# Designing a nanobody against a Xenorhabdus RelE/ParE family toxin

Target, a type II toxin-antitoxin system toxin: MSNIRLTETAVRCLEDIESFNALRLSPQKAIKITESLLRESITAISDDPKRYRFNASLLDLGLFVRERLDIDRGYRVLYEIKDDLIYILLFLSTKQDLTDALYRHQILRSLQ

Starting nanobody (VHH): EVQLVESGGGLVQAGGSLRLSCVASGIMSFFLSPAWYRQPPGNERDWVATISIGLTLYADSVKGRFTVSRDNAKNTLYLQMNSLEPEDTATYYCWDDIFYIWGQGTLVTVSS

Folding the sequences together gives this model.
Amino acid sequence: MSNIRLTETAVRCLEDIESFNALRLSPQKAIKITESLLRESITAISDDPKRYRFNASLLDLGLFVRERLDIDRGYRVLYEIKDDLIYILLFLSTKQDLTDALYRHQILRSLQ
Amino acid sequence: EVQLVESGGGLVQAGGSLRLSCVASGIMSFFLSPAWYRQPPGNERDWVATISIGLTLYADSVKGRFTVSRDNAKNTLYLQMNSLEPEDTATYYCWDDIFYIWGQGTLVTVSS
Repeated sequence: MSNIRLTETAVRCLEDIESFNALRLSPQKAIKITESLLRESITAISDDPKRYRFNASLLDLGLFVRERLDIDRGYRVLYEIKDDLIYILLFLSTKQDLTDALYRHQILRSLQ
Repeated sequence: EVQLVESGGGLVQAGGSLRLSCVASGIMSFFLSPAWYRQPPGNERDWVATISIGLTLYADSVKGRFTVSRDNAKNTLYLQMNSLEPEDTATYYCWDDIFYIWGQGTLVTVSS
């Protein structure tokens, strides 16, 4: 767990998730959803960082970005491994288009 | 291992103020939704305040008197306590919801 970092984009994703759920549900529930999503992501990825497959679309672009699905919460977590560090790149609803999210957060520009 | 250390407790007269600090040793500590709790003598721990990525929540008994804040550069969580009442007497604990850890606690005694 000490070797995990969140990118600025991942932090903004969590802020967006919290804001959306605070409006839809309540502030307390929104905080719990965001906490649980991040904690489970950190725990699962730290346990076996290479367990999750590369995202196929990003691999086609030459980007080695892994993807974990949090099916129960309806989100996916994109991350990469560099120099023994794990970088969580973004959190995305499974209902959202990945290409649109990467473009909106300018991730494709950063990865080029 | 992440550790949390509270400080700033002490004896204060009713109507007074104290500022509690909680310093964390870990990267990522206090990142999402750290919180303050308190345990009055002979009672269970009660939630006091939470500061999340985008929200600040308080227990009804402390609203308007207590302010939670953080300084990411110092890995420090703060609780500013104003207009203290004897009922605020308790051991105060900080809580990190990412790593599920508590601090050792700092005693606040408010005399009448």

The site is mostly helical. It combines the target's hydrophobic Leu6, Val11, Leu14, Ile31 and Leu38 with its acidic Glu15, Glu18 and Glu35 and basic Arg39. Initially, the binder's CDR1 loop lies against target Leu6, Val11, Glu35 and Leu38, CDR2 against Leu14, Glu18 and Ile31, and CDR3 against Glu35, Leu38 and Arg39.

Every structure and outcome here comes from calculation, not experiment. Each trial mutates the incumbent, the best binder so far, and is compared with it. Numbering is sequential along each chain, not by an antibody scheme.

## Trial 1

What does Ser52Leu/Ile53Val/Asp97Glu/Tyr100Glu do?

Prediction: It is strongly disfavored, and no reliable complex emerges. Leucine cannot reproduce Ser52's hydrogen bond to target Glu18, and valine offers target Leu14 less surface. CDR3 also gains negative charge near target Glu35. Any of these could contribute.

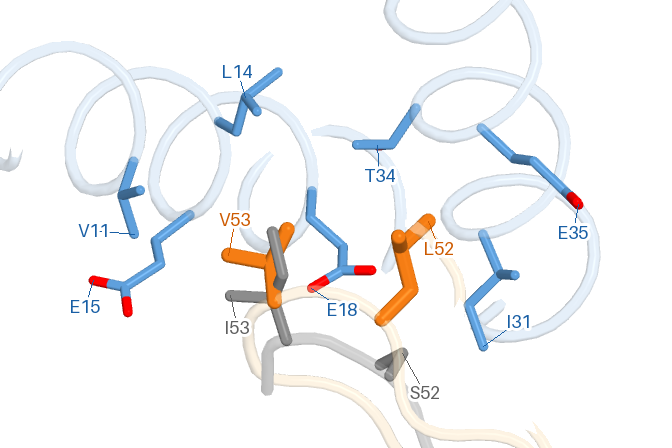
Ile53Val and Ser52Leu near target Leu14, Glu18 and Ile31, with old side chains gray, new ones orange and target residues blue. Dashes in these pictures mark polar contacts in a single prediction; the description keeps to bonds found in a majority of the models.

## Trial 2

How does Gly54Pro fare in CDR2?

Prediction: Predicted affinity decreases sharply, leaving no trustworthy pose. Gly54 hydrogen-bonds to target Glu18 through its backbone. Proline lacks an amide hydrogen and restricts the loop's shape, so it probably disrupts this arrangement.

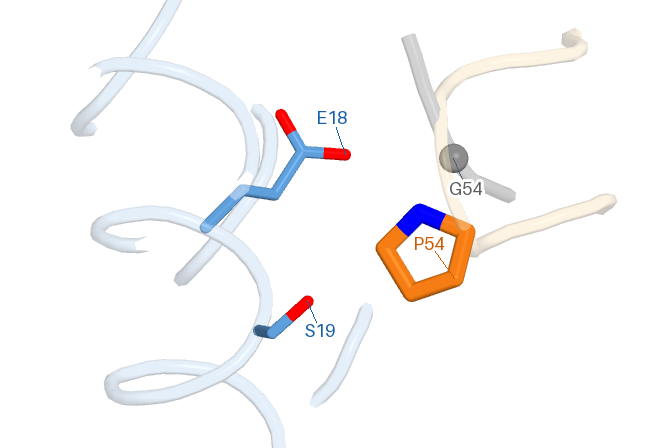
Gly54Pro beside target Glu18 and Ser19.

## Trial 3

What follows from Thr50Met in CDR2?

Prediction: The calculation strongly disfavors it and cannot place the binder confidently. Thr50 has no stable target contact, so lost contacts do not explain this. The longer methionine may crowd its neighbors.

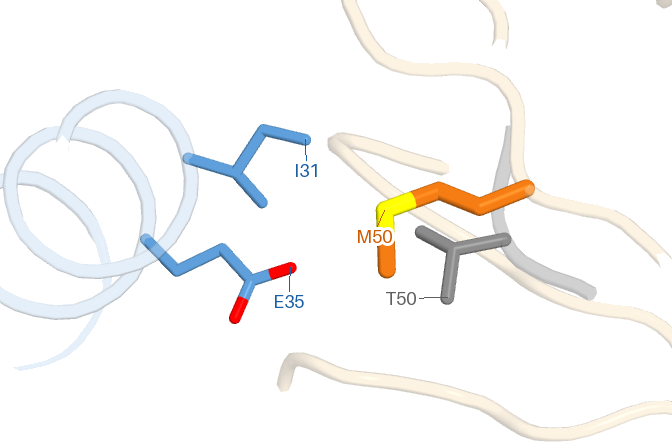
Thr50Met with target Ile31 and Glu35.

## Trial 4

How does CDR1 respond to Met28Val/Phe31Tyr/Ser33Asn?

Prediction: A large decrease in predicted affinity follows, with no dependable pose. Met28 and Phe31 originally cover target Leu6, and Ser33 hydrogen-bonds to target Glu35. A shorter side chain and an added hydroxyl may suit the hydrophobic patch poorly, though neither is tested alone.

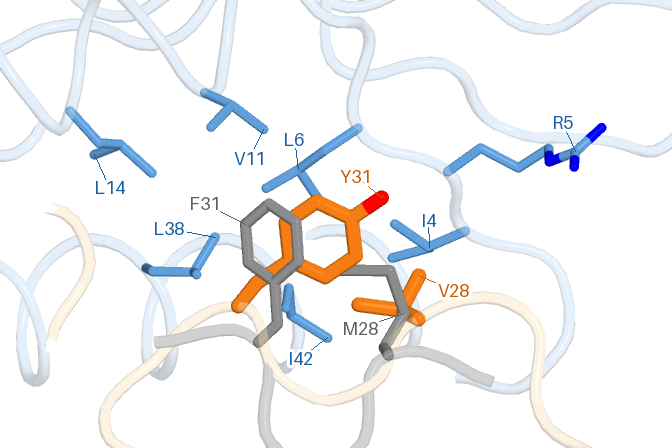
Met28Val and Phe31Tyr near target Leu6 and Val11.

## Trial 5

What is the effect of Ser52Asn/Asp97Ala/Tyr100Trp?

Prediction: The combination is disfavored. Asn52 keeps the hydrogen bond to target Glu18, and Ala97 removes a negative charge near target Glu35. Trp100 still touches target Arg39 but loses tyrosine's hydrogen bond to it, one possible cost.

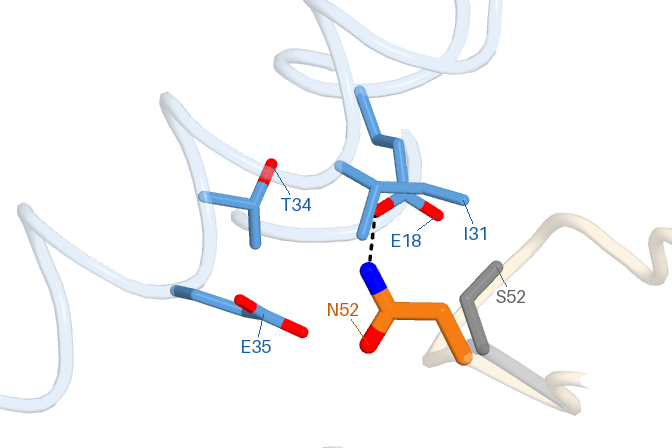
Ser52Asn near target Glu18 and Ile31.

## Trial 6

Does Phe31His/Thr50Ile/Leu55Asp/Tyr100Glu help or hurt?

Prediction: Predicted affinity falls steeply, and the pose is unresolved. Asp55 puts a negative charge where leucine touched target Glu18, while His31 is more polar than the phenylalanine that covered target Leu6 and Val11. Both are plausible liabilities among the four mutations.

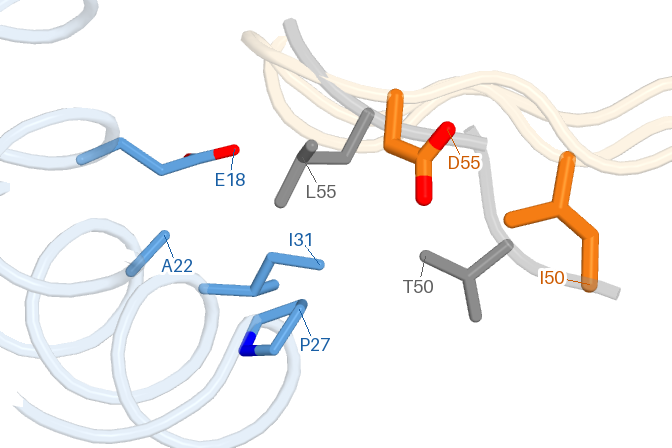
Leu55Asp and Thr50Ile with target Glu18, Pro27 and Ile31.

## Trial 7

What does Leu57Ile change in CDR2?

Prediction: Predicted affinity is essentially unchanged. Both isomers rest against target Gln28 and Ile31, suggesting that either branching pattern fits. The starting design remains the incumbent.

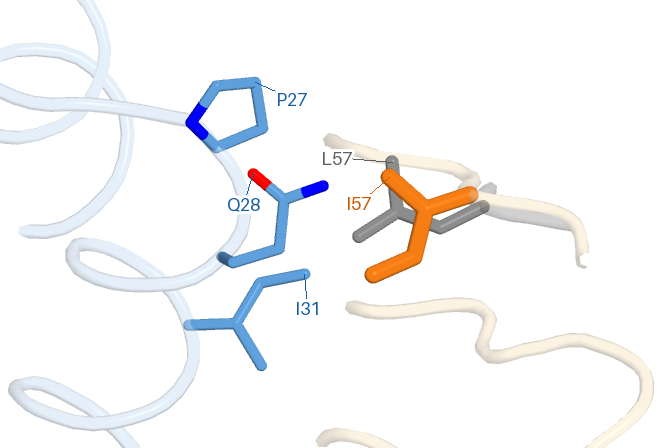
Leu57Ile against target Gln28 and Ile31.

## Trial 8

What happens with Phe99Arg in CDR3?

Prediction: The calculation favors it, making it the incumbent. Phe99 touches target Met1, whereas Arg99 has no lasting partner. Binder Ser33 also loses packing against target Glu35, and Asp97 its backbone hydrogen bond to target Arg39. These contacts do not explain the gain.

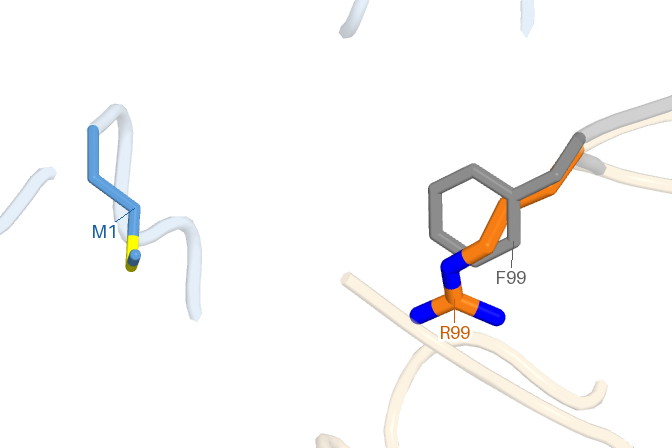
Phe99Arg near target Met1.

## Trial 9

How does Ser52Gly/Ile53Phe/Gly54Ala affect CDR2?

Prediction: Predicted affinity increases, and all three mutations carry forward. Where Ile53 reached target Leu14 and Glu15, Phe53 also reaches Val11, Thr34 and Leu38. Gly52 gives up serine's hydrogen bond to target Glu18, but the backbones of binder residues 53, 54 and 55 now all bond to that glutamate. Ala54 adds packing against target Glu15 and Glu18. Broader hydrophobic coverage and backbone bonding probably act together.

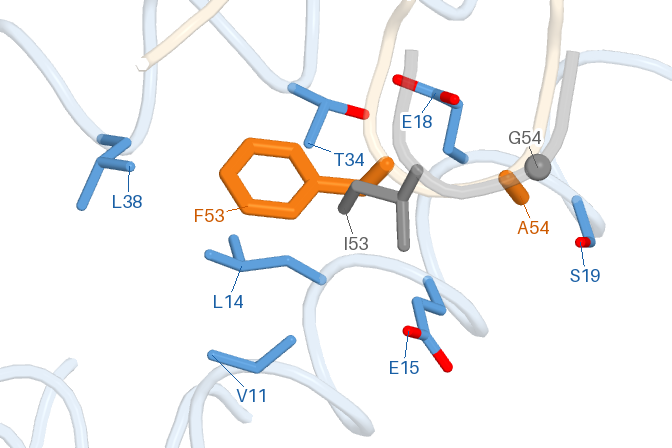
Ile53Phe and Gly54Ala with target Val11, Leu14, Glu18 and Leu38.

## Trial 10

How does Phe30Leu/Phe53Tyr/Ala54Leu/Leu55Asn compare?

Prediction: It is heavily disfavored, although the backbone bonds to target Glu18 survive. Tyr53 keeps phenylalanine's partners but may bring a hydroxyl into hydrophobic surroundings. Leu30 loses target Ile42, Leu54 loses target Glu15, and Asn55 loses target Ala22. The contacts identify no single cause.

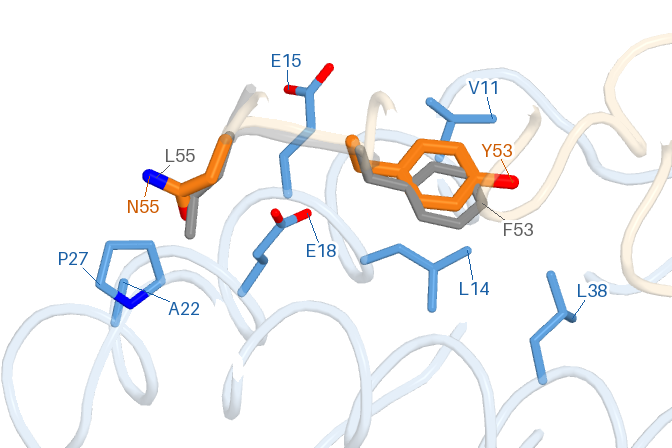
Phe53Tyr and Leu55Asn with target Leu14, Glu18 and Pro27.

## Trial 11

What results from Ser33Ile/Gly52Tyr/Leu55Ile?

Prediction: Predicted affinity drops greatly. The binder adopts a different pose, with Ile33 and Tyr52 only grazing target Ser2 and Ile55 out of steady contact. Tyrosine may be too large for glycine's place near target Glu18 and Ile31.

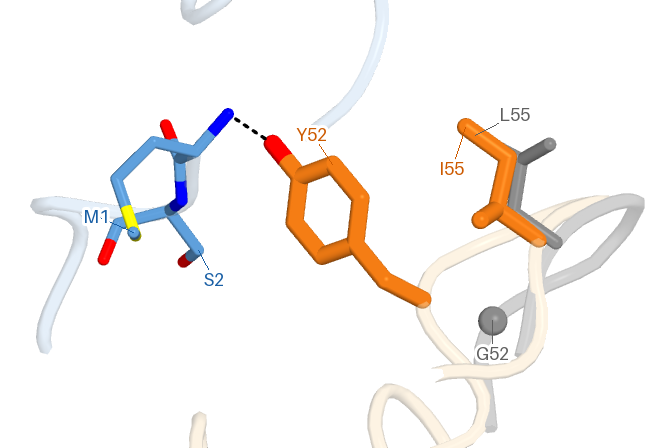
Leu55Ile and Gly52Tyr with target Met1 and Ser2, the old binder overlaid on the new pose.

## Trial 12

What does the calculation make of Ile27Asn/Phe53Arg/Leu57Thr?

Prediction: It strongly disfavors the set and finds no convincing pose. All three mutations make hydrophobic positions more polar. Arg53 is a likely problem, bringing charge to where phenylalanine covers target Val11, Leu14 and Leu38.

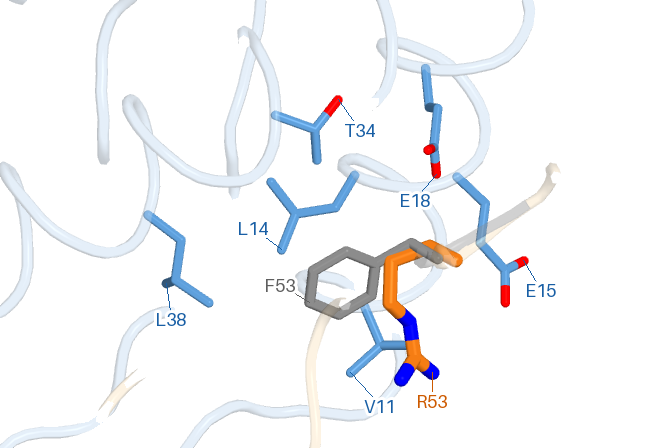
Phe53Arg near target Val11, Leu14 and Leu38.

## Trial 13

What difference does Tyr100Gln make in CDR3?

Prediction: The calculation is indifferent, so the incumbent stays. Tyrosine's hydrogen bond to target Arg39 gives way to a marginal contact, while binder Asp97 gains a salt bridge to that arginine, perhaps compensating.

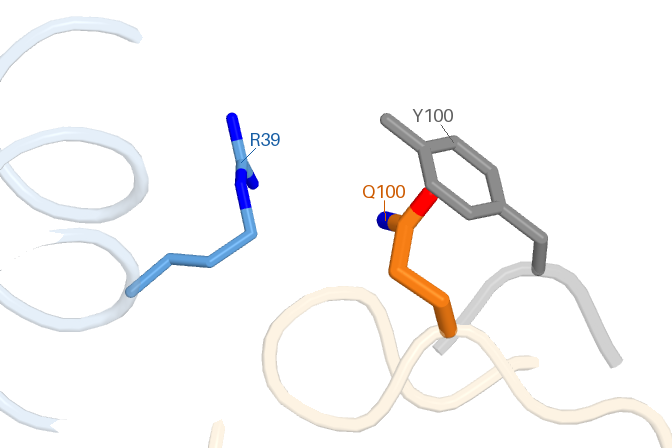
Tyr100Gln beside target Arg39.

## Trial 14

What does Leu55Asn do alone?

Prediction: It is favored and joins the incumbent. Asn55 retains the backbone bond to target Glu18 and packing against target Pro27 and Ile31, losing only Ala22. No new contact explains the gain, though asparagine may suit the loop's turn. Trial 10's decline therefore probably depends on its other mutations.

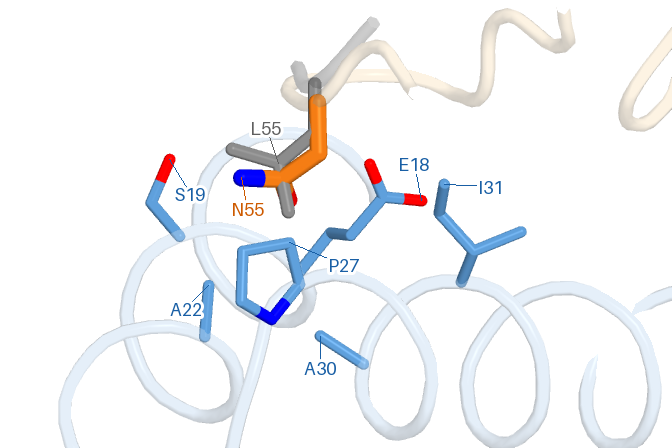
Leu55Asn with target Glu18, Ala22, Pro27 and Ile31.

## Trial 15

How does Ser33Ile fare by itself?

Prediction: Predicted affinity decreases. Serine's hydrogen bond to target Glu35 becomes a nonpolar contact, and neighboring binder Leu32 loses its packing against target Glu35 and Arg39. In this background, isoleucine apparently cannot repay those losses.

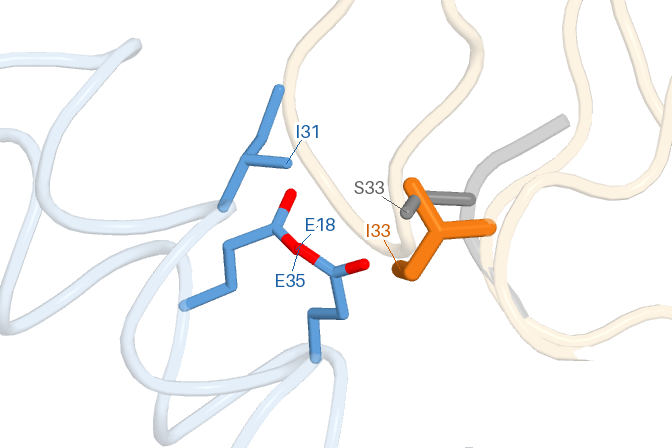
Ser33Ile beside target Glu35.

## Trial 16

What comes of Ala54Lys in CDR2?

Prediction: Predicted affinity holds about level, and Ala54 stays. Despite the acidic surroundings, lysine forms no salt bridge. It keeps the backbone bond to target Glu18 but loses packing against target Glu15 and Ser19, suggesting that the backbone matters most here.

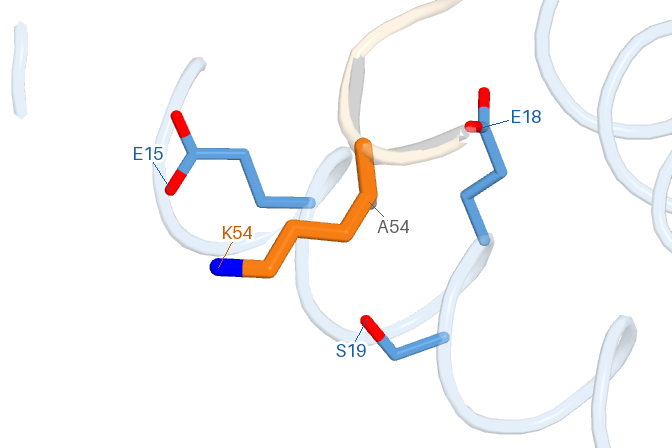
Ala54Lys near target Glu15, Glu18 and Ser19.

## Trial 17

What is the outcome of Leu32Tyr/Ser33Ile/Asp97Ala/Tyr100Gln?

Prediction: The calculation favors the set, which becomes the incumbent. Tyr32 keeps target Leu38 and trades Glu35 and Arg39 for Leu6, which binder Phe30 releases. Ala97 removes the like charge beside target Glu35 while keeping its backbone bond to target Arg39, which Gln100 now lies against. Binder Ile33 and Ile98 pack against target Glu35, and Ile98 also gains target Leu38.

Ser33Ile alone is disfavored and Tyr100Gln alone is neutral, so the benefit probably comes from the other mutations or from the combination.

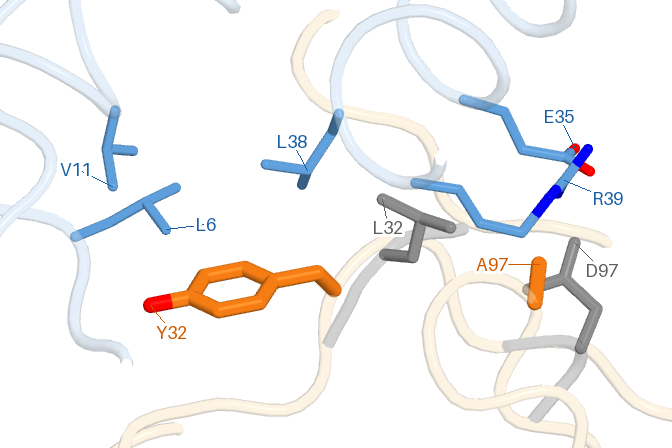
Leu32Tyr and Asp97Ala with target Leu6, Glu35, Leu38 and Arg39.

## Trial 18

What does Ile98Leu do in CDR3?

Prediction: Predicted affinity declines. Leucine keeps target Leu38 and Arg39 but exchanges Glu35 for Ile42. Unlike at binder position 57, branching appears to matter here.

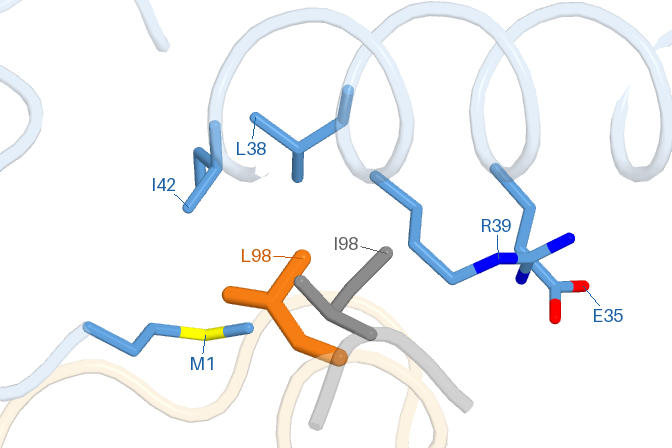
Ile98Leu among target Glu35, Leu38, Arg39 and Ile42.

## Trial 19

How does Ile33Leu/Gly52Arg/Ala54Leu/Ala97Met perform?

Prediction: It is strongly disfavored. Arg52 forms salt bridges with target Glu18 and Glu35, but the pose shifts. Binder residues 53 and 54 lose their backbone bonds to target Glu18, and Tyr32 and Phe53 leave target Leu38. The added bulk probably displaces interactions worth more than the new charge pairs.

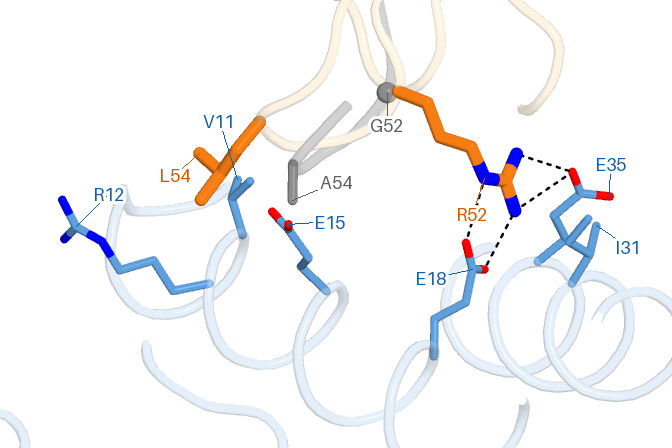
Ala54Leu and Gly52Arg with target Glu15, Glu18 and Glu35, the old binder overlaid on the new pose.

## The final design

The best design comes from trial 17 and also carries the mutations of trials 8, 9 and 14. Its predicted affinity is far above that of the start, and its interface is modelled with confidence.

Final nanobody: EVQLVESGGGLVQAGGSLRLSCVASGIMSFFYIPAWYRQPPGNERDWVATIGFANTLYADSVKGRFTVSRDNAKNTLYLQMNSLEPEDTATYYCWDAIRQIWGQGTLVTVSS

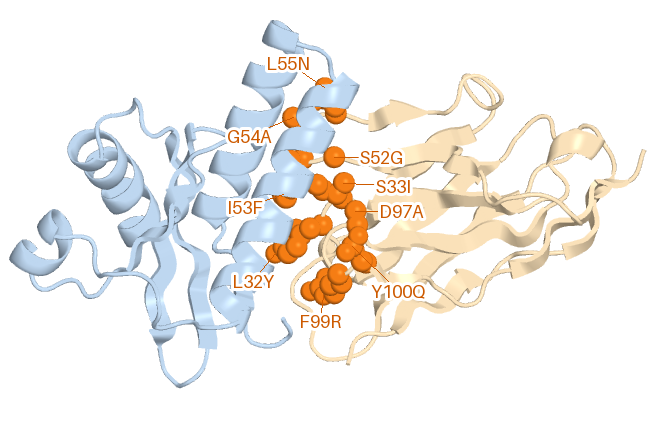
The final complex, with the target pale blue, the binder pale orange and side chains that differ from the start as orange spheres.

## What this target wants

The predictions favor a CDR2 whose backbone at positions 53 to 55 hydrogen-bonds to target Glu18, with Phe53 covering target Val11, Leu14 and Leu38. Around it, they favor a small residue at 52, alanine or lysine at 54, asparagine at 55, and leucine or isoleucine at 57 against target Ile31.

Elsewhere, the favored binder sets Tyr32 against target Leu6 and Leu38, with Ile33, uncharged Ala97 and Ile98 around target Glu35, and Gln100 against target Arg39. Apart from Ile98, these are supported only as a group. Arginine is preferred over phenylalanine at 99, for reasons the contacts leave open.

The calculations argue against Pro54, Met50, Leu98, and Ile33 introduced alone. Bulky residues at 52, a charged residue at 53 and added acids near the target's glutamates also look risky, although each appears only alongside other mutations.